The target was cingulin from Streptococcus, possibly a single domain of it.

Target sequence: MTERTLSDIESDERLLKEKLESSQAYKRKLQTLKDDIMELQLDFLHSLKLGDAYLTEPYEFEENNDFIQRVNNDAVLLEESYDKRLEKVSQEIVEHENALDNLYYERQVLNQKEKQEKGGKNGQS

Starting minibinder sequence: DKEKKEKFFKIIEEGLIKMAKALMKYLKENNDDPDDDPDDDPDDDPDDEDLDKLFKDIIKQRAKFLQKKSGKKSPALKKILKIVE

Structure prediction before any mutation:
């Protein structure tokens, strides 16, 4: 029967904190990239809509309108794909946070047992 | 007006160049992990590959459309197509 030490708990905490920070950093980068990409999609769409001032032939307007529709559909697919990735990362963050909460509870239990076993040596604070 | 249509094409081309730069920034950030671990999991997130492919495909389709519209192969559009291949 193996007993967990405070050092074992602290080692696990360190690893989980590193994973949590990495996931949070990745989430921030991904959100920023999503925002930048969606802004660029809107700018591109706006530029296509300037076609009224530059085009002359009916077939040119028709082709440009088809392209605008494609750009809109692509933007929806891109946003959905970014949101799916962000949701997955958010779930990973919650999992790491829950694991850290469990370790914090385990540490409290271990500290309480050490107080009781040491006969008040730790019971004054 | 031919000159007006060439201006329109150039505006759209510049927008696509900005998107290609954003793609390159995204691809670079996936490689610039400060904790670059030599034991990278080969089952690394398949969603990263799907998003990269979607973004590349979108840029590729727009570049090909603009090449058809211009009637010639712009150096900028050729460069973009090489990036997304």
């Amino acid at each position: 029967m193996t007993e967990r030490t405070l050092s074992d708990i602290e080692s696990d905490e360190r690893l989980l904190k590193e994973k949590l920070e990495s996931s949070q950093a990745y989430k921030r980068k991904l959100q920023t990239l999503k925002d930048d990409i969606m802004e660029l999609q809107l700018d591109f769409l706006h530029s296509l809509k300037l076609g009224d001032a530059y085009l002359t032939e009916p077939y040119e307007f028709e082709e440009n309108n088809d392209f605008i529709q494609r750009v809109n559909n692509d933007a929806v697919l891109l946003e959905e794909s970014y949101d799916k990735r962000l949701e997955k990362v958010s779930q990973e963050i919650v999992e790491h946070e829950n694991a850290l909460d469990n370790l914090y509870y385990e540490r409290q239990v271990l500290n309480q047992k050490e107080k009781q076993e040491k006969g008040g040596k730790n019971g004054q604070s | 007006d031919k000159e007006k249509k060439e201006k329109f094409f150039k505006i759209i081309e510049e927008g696509l160049i900005k998107m290609a730069k954003a793609l390159m920034k995204y691809l670079k950030e996936n490689n610039d992990d400060p904790d670059d671990d030599p034991d990278d999991d080969p089952d690394d997130d398949p969603d990263d590959e799907d998003l990269d492919k979607l973004f590349k495909d979108i840029i590729k389709q727009r570049a090909k459309f603009l090449q058809k519209k211009s009637g010639k192969k712009s150096p900028a559009l050729k460069k973009i197509l090489k990036i997304v291949e």

All structures and binding changes described here were computed, and none was checked by experiment.

Trial 1 introduced p.Phe8Tyr, p.Ala22Gly and p.Asp50Glu into the binder, and predicted binding was improved. In the first helix, Phe8 had rested against target Leu48, Gly51, Tyr54 and Leu55. Tyr8 kept Gly51 and Leu55 and added a hydrogen bond to target Asn64, a plausible but unisolated source of the gain. Position 22 only grazed the target, and position 50 made no lasting contact. This variant became the parent sequence.

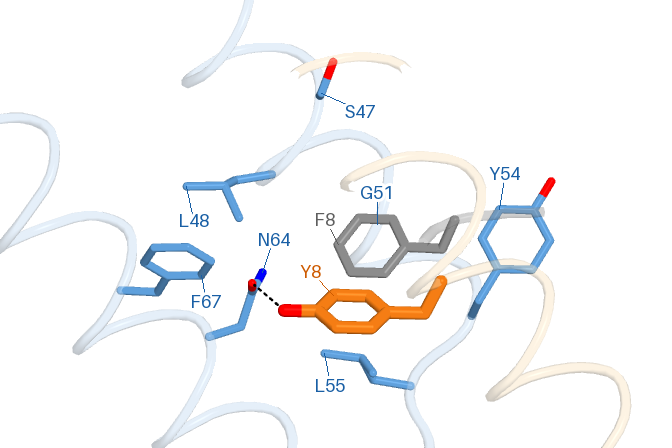
Binder p.Phe8Tyr near target Gly51, Leu55 and Asn64, with the old side chain gray, the new one orange and target residues blue. Here and below, any dashes link polar atoms that lie close in one sampled model; some don't hold up in repeat predictions, and the text doesn't count them.

Trial 2 added p.Lys4Gln, p.Asp44Gln, p.Phe55Ala and p.Phe65Tyr, and the modelled interaction got stronger. In the second helix, the smaller Ala55 lost target Ile37 but kept Leu78, while binder Met19 regained contact with target Leu40, perhaps because it had more room. Gln4 and Tyr65 kept their predecessors' partners, target Tyr54 and Phe67, and loop position 44 stayed clear of the interface. All four mutations were carried forward as the new parent sequence.

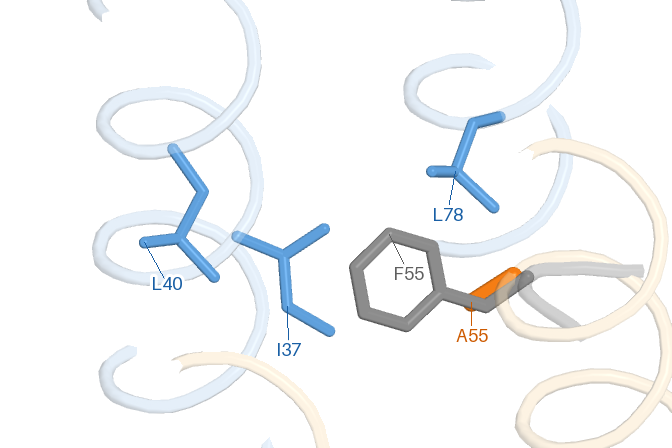
Binder p.Phe55Ala with target Ile37, Leu40 and Leu78.

Trial 3 combined p.Met19Asn, p.Tyr65Trp and p.Lys69Leu. Predicted binding was reduced, so the parent sequence stayed. Met19 had spanned target Leu40, Gln41 and Phe44, whereas the short, polar Asn19 touched Phe44 and hydrogen-bonded to the Leu40 backbone. Trp65 reached target Glu63 as well as Phe67, but Leu69 could not keep the lysine's salt bridge to Glu63. Poorer nonpolar coverage at position 19 may have contributed.

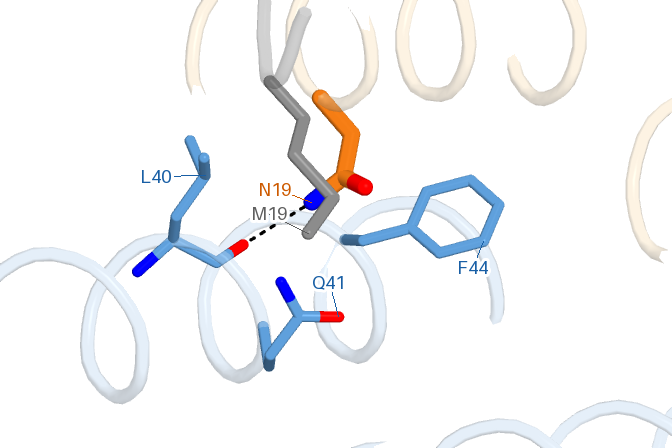
Binder p.Met19Asn with target Leu40, Gln41 and Phe44.

In trial 4, p.Lys5Arg, p.Pro34Val and p.Asp47Glu left predicted binding essentially unchanged and were not kept. Arg5 paired with target Glu63 in addition to the lysine's partner, Glu60. Glu47 preserved the salt bridges to target Arg85 and Lys88, and loop position 34 stayed out of contact. Retaining the charges was apparently enough.

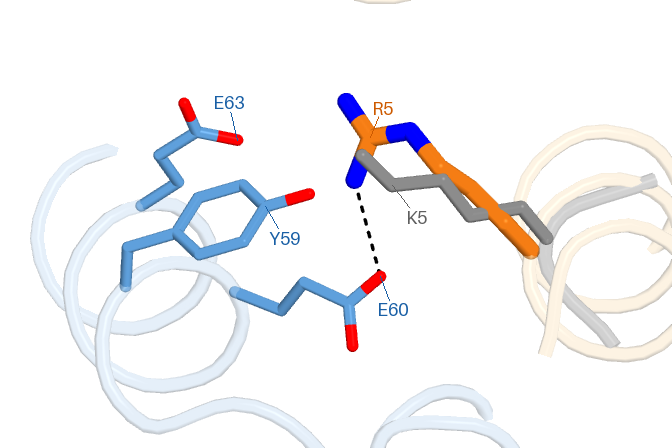
Binder p.Lys5Arg with target Tyr59, Glu60 and Glu63.

With p.Tyr8Lys, p.Leu51Gln and p.Tyr65Phe in trial 5, the modelled interaction became much weaker, and the variant was dropped. Lys8 lost the hydrogen bond to target Asn64. Leu51 had nestled against target Ser81, Tyr82 and Arg85, while Gln51 hydrogen-bonded to Ser81 but let go of Arg85. Phe65 still met target Phe67. Polar side chains at two largely nonpolar sites were the likely cost.

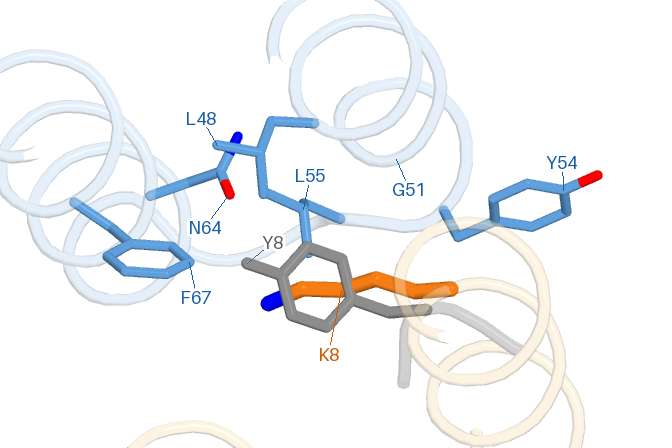
Binder p.Tyr8Lys with target Gly51, Tyr54, Leu55 and Asn64.

Trial 6 tested p.Lys7Arg, p.Ile12Val, p.Leu16Val and p.Leu54Asn, a set expected to hurt binding badly and not retained. Arg7 stayed on target Tyr54. Both valines kept their partners, including target Phe44, but offered less surface, and binder Met19 slipped off that ring. Asn54 only brushed target Leu78, which the leucine had leaned on. Thinner hydrophobic packing on both helices could explain the drop.

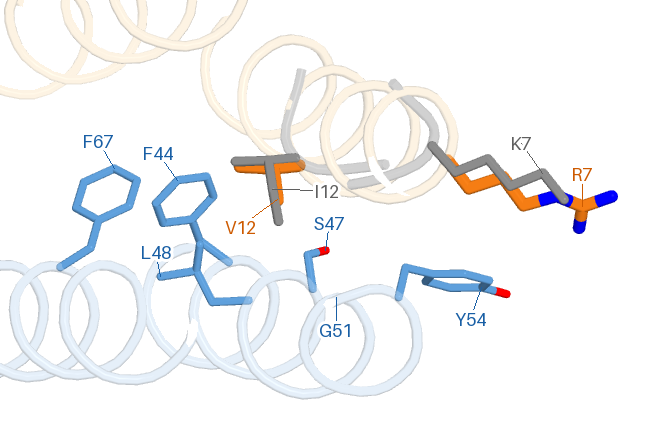
Binder p.Ile12Val and p.Lys7Arg with target Phe44, Leu48 and Tyr54.

Trial 7 made p.Asn30Leu, p.Asp48Lys and p.Ile58Leu, with no clear change in predicted binding, and the parent sequence stood. Binder Leu30 extended the asparagine's contact with target Leu33 to target Tyr26 and Lys29. Lys48 gave up the aspartate's hydrogen bond to that tyrosine and its salt bridge to target Arg85, so gain and loss may have cancelled. Leu58, like isoleucine, lay against target Asp74 and Leu78.

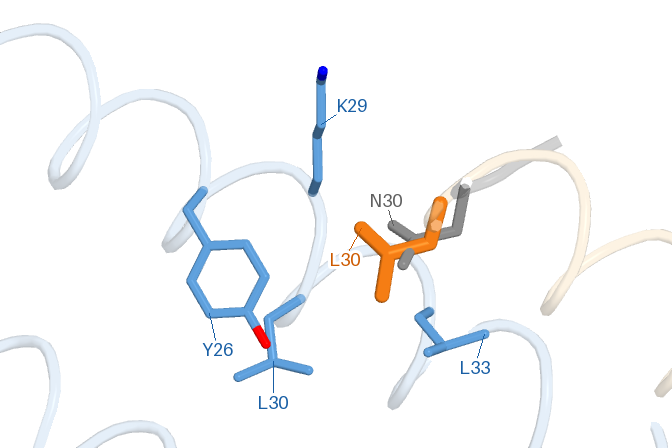
Binder p.Asn30Leu with target Tyr26, Lys29 and Leu33.

Trial 8 brought in p.Leu16Phe, p.Asn30Gln, p.Tyr65Asp and p.Lys69Arg. The modelled interaction weakened, and they were discarded. Gln30 gained a hydrogen bond to target Tyr82 and Asp65 a salt bridge to target Arg70, but no aromatic ring now faced target Phe67, and Arg69 lost the bridge to target Glu63. The bulkier Phe16 still touched target Phe44 and may have crowded out binder Ile12, which no longer did.

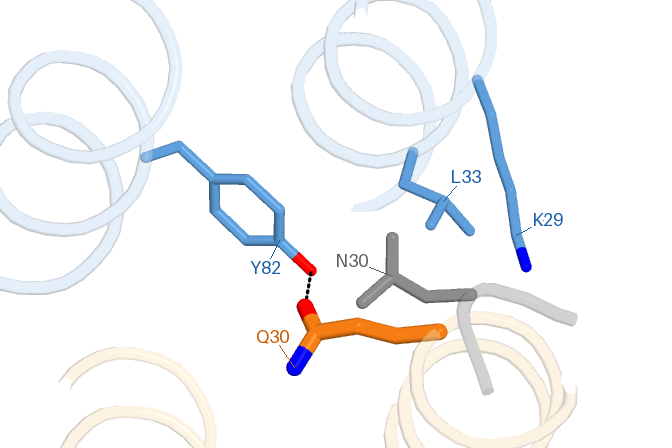
Binder p.Asn30Gln with target Lys29, Leu33 and Tyr82, the old binder superimposed on the new pose.

Predicted binding held level in trial 9, which carried p.Gln4Arg, p.Asn30Leu, p.Asp48Ile and p.Lys69Gln; none was adopted. Where Gln4 had rested on target Tyr54, Arg4 hydrogen-bonded to its backbone and to Thr56, and paired with Glu60. Binder Leu30 again widened its contacts. Ile48 and Gln69 lost the salt bridges to target Arg85 and Glu63, possibly offsetting those gains.

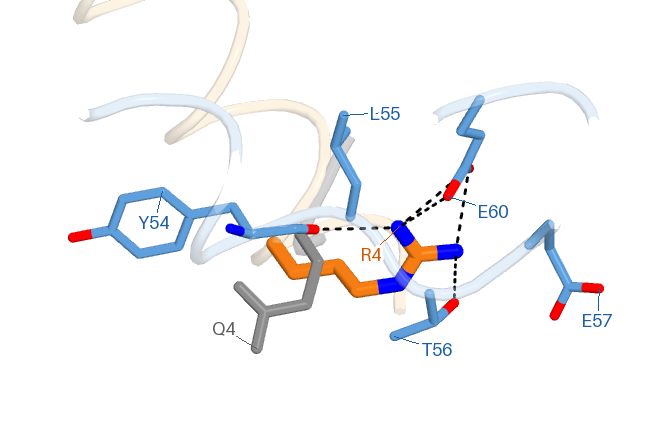
Binder p.Gln4Arg with target Tyr54, Thr56 and Glu60.

In trial 10, p.Ile12Leu, p.Asp52Glu and p.Ile58Thr reduced predicted binding and were set aside. Leu12 kept target Leu48 but traded Phe44 for Ser47, suggesting that shape mattered as well as hydrophobicity. The smaller, polar Thr58 lost target Leu78 and only skimmed Asp74. Glu52 gave up a marginal contact with target Tyr82.

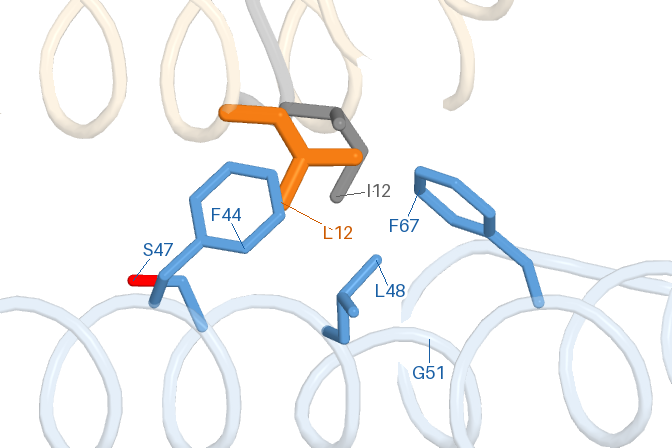
Binder p.Ile12Leu with target Phe44, Ser47 and Leu48.

Trial 11 comprised p.Leu16Lys, p.Asp48Glu and p.Ile58Arg. Predicted binding fell sharply, leaving the parent sequence in place. The complex could not be modelled reliably, so the new contacts were unknown. Leu16 and Ile58 had covered target Phe44 and Leu78, and burying positive charges there would probably be costly. Glu48 at least kept the charge that had paired with target Arg85.

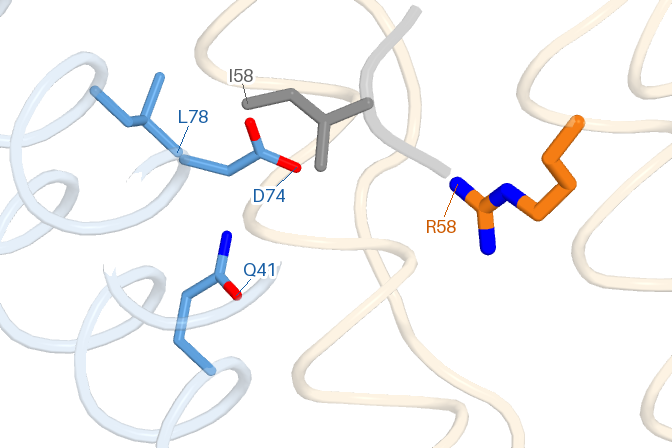
Binder p.Ile58Arg with target Gln41, Asp74 and Leu78, the variant superimposed on the earlier design's pose.

The mutations of trial 12, p.Gln4Pro, p.Leu27Trp, p.Leu51Arg and p.Arg62Lys, made the modelled interaction far weaker and were not carried forward. Pro4 still touched target Tyr54, but Trp27 lost the leucine's contact with target Leu33. Arg51 no longer packed against target Arg85, whose like charge may have repelled it. Lys62 stayed against target Phe44, Phe67 and Val71, exchanging the arginine's hydrogen bond to Gln41 for a salt bridge to Asp74.

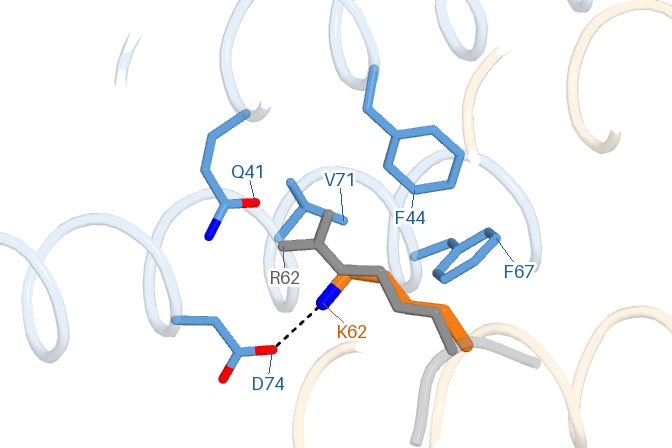
Binder p.Arg62Lys with target Gln41, Phe44, Phe67, Val71 and Asp74.

Trial 13 tried p.Lys7Gln, p.Leu23Val and p.Asn30Gln. Predicted binding was about the same, and the parent sequence was retained. Gln7 kept target Tyr54, and Gln30 touched target Lys29 as well as Leu33. The shorter Val23 lost target Ile37, a contact that was either dispensable or compensated for.

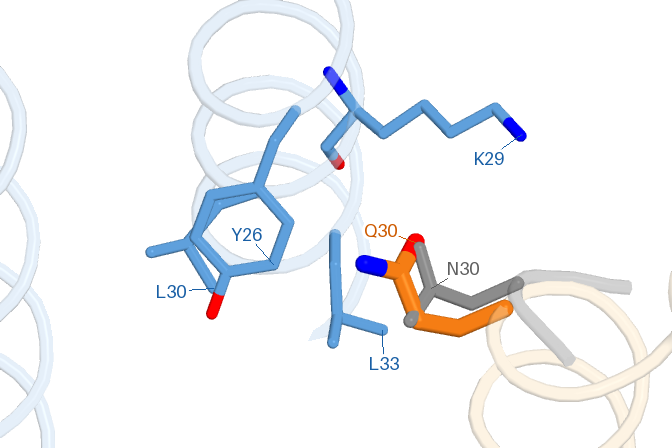
Binder p.Asn30Gln with target Tyr26, Lys29 and Leu33.

In trial 14, p.Leu51Val, p.Ile58Val and p.Arg62Lys were expected to hurt binding severely and were dropped. The shorter valines fell away from target Arg85 and Leu78, respectively, and Lys62 again swapped target Gln41 for Asp74. Like glutamine and arginine before it, valine at position 51 lost the Arg85 contact, suggesting that leucine's fit mattered, although it was never changed alone.

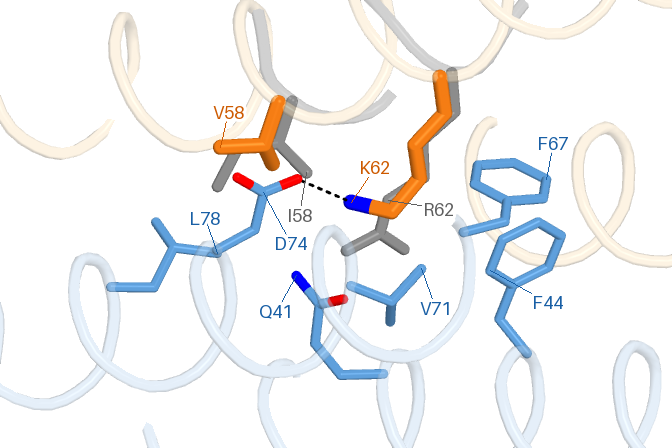
Binder p.Arg62Lys and p.Ile58Val with target Gln41, Asp74 and Leu78.

Trial 15 joined p.Lys5Arg and p.Asp47Glu with p.Lys53Asp. The modelled interaction was effectively unchanged, so the parent sequence remained. As in trial 4, Arg5 bridged target Glu60 and Glu63, and Glu47 held target Arg85 and Lys88. The charge reversal at position 53 lay outside the interface.

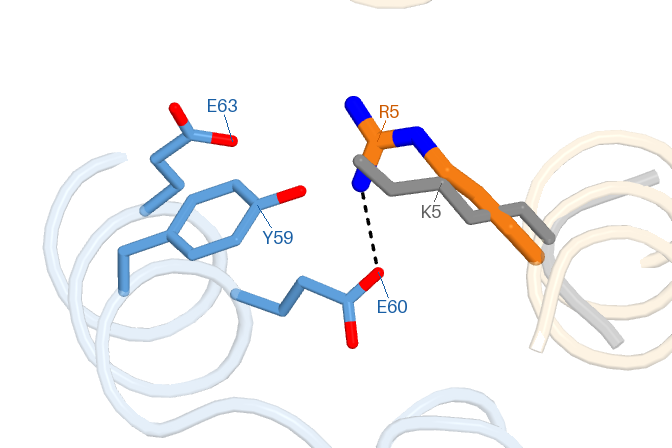
Binder p.Lys5Arg with target Tyr59, Glu60 and Glu63.

Trial 16 applied p.Lys7Glu, p.Gly22Ala, p.Asp35Glu and p.Ile58Val, which reduced predicted binding and were not kept. Glu7 left target Tyr54, Ala22 made only glancing contacts, and loop residue Glu35 made no stable ones. Val58 kept target Asp74 and Leu78 this time. Binder Tyr8 shifted from target Leu55 and Asn64 toward Leu48 and Tyr54, but the contacts did not reveal which mutation was responsible.

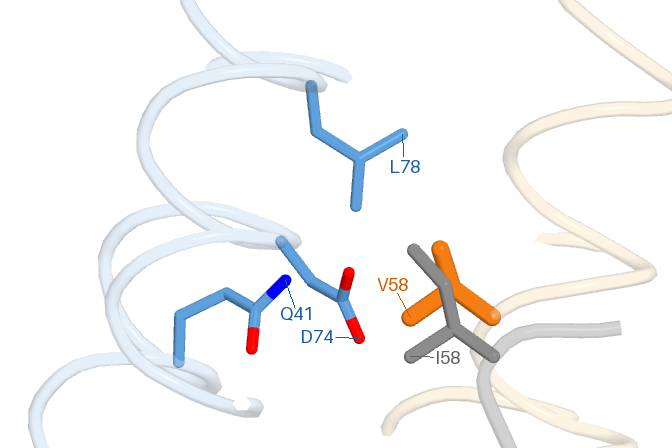
Binder p.Ile58Val with target Gln41, Asp74 and Leu78.

The best design overall came from trial 2 and combined the mutations of the first two trials. Its interface was modelled with confidence, and its predicted binding was improved over the start.

Final sequence: DKEQKEKYFKIIEEGLIKMAKGLMKYLKENNDDPDDDPDDDPDQDPDDEELDKLAKDIIKQRAKYLQKKSGKKSPALKKILKIVE

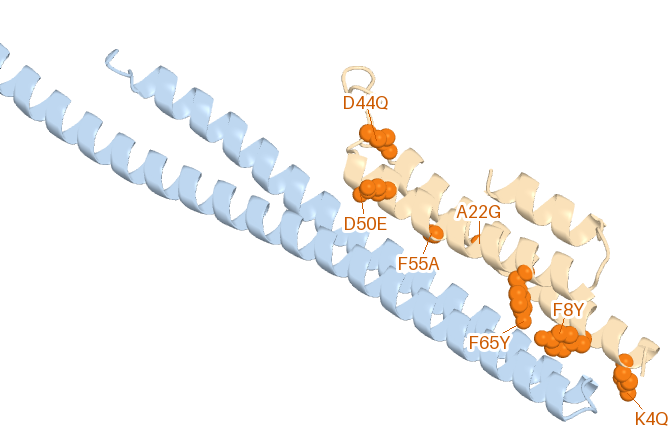
The final complex, with the target pale blue, the binder pale orange and side chains that differ from the start as orange spheres.

The predictions favored a well-fitted, mostly nonpolar face along the target's helices, though mutations always came in groups and single-position preferences remained inferences. On the binder's first helix, that meant Tyr8 reaching target Asn64, with Ile12, Leu16 and Met19 around target Phe44. On the second, it meant Leu51 against target Ser81, Tyr82 and Arg85; Leu54, a small Ala55 and isoleucine or leucine at 58 by target Leu78; Arg62 reaching target Gln41; and Tyr65 on target Phe67.

At the edges, the favored designs had a positive residue at binder position 5 for target Glu60 and an acidic one at 47 for target Arg85 and Lys88. Binder positions 4, 30 and 48 tolerated varied side chains, and extra salt bridges brought no clear predicted gain. The predictions argued against shortening or reshaping the residues at 12, 16, 19 and 51, and against polar or charged replacements at those positions or at 54 and 58.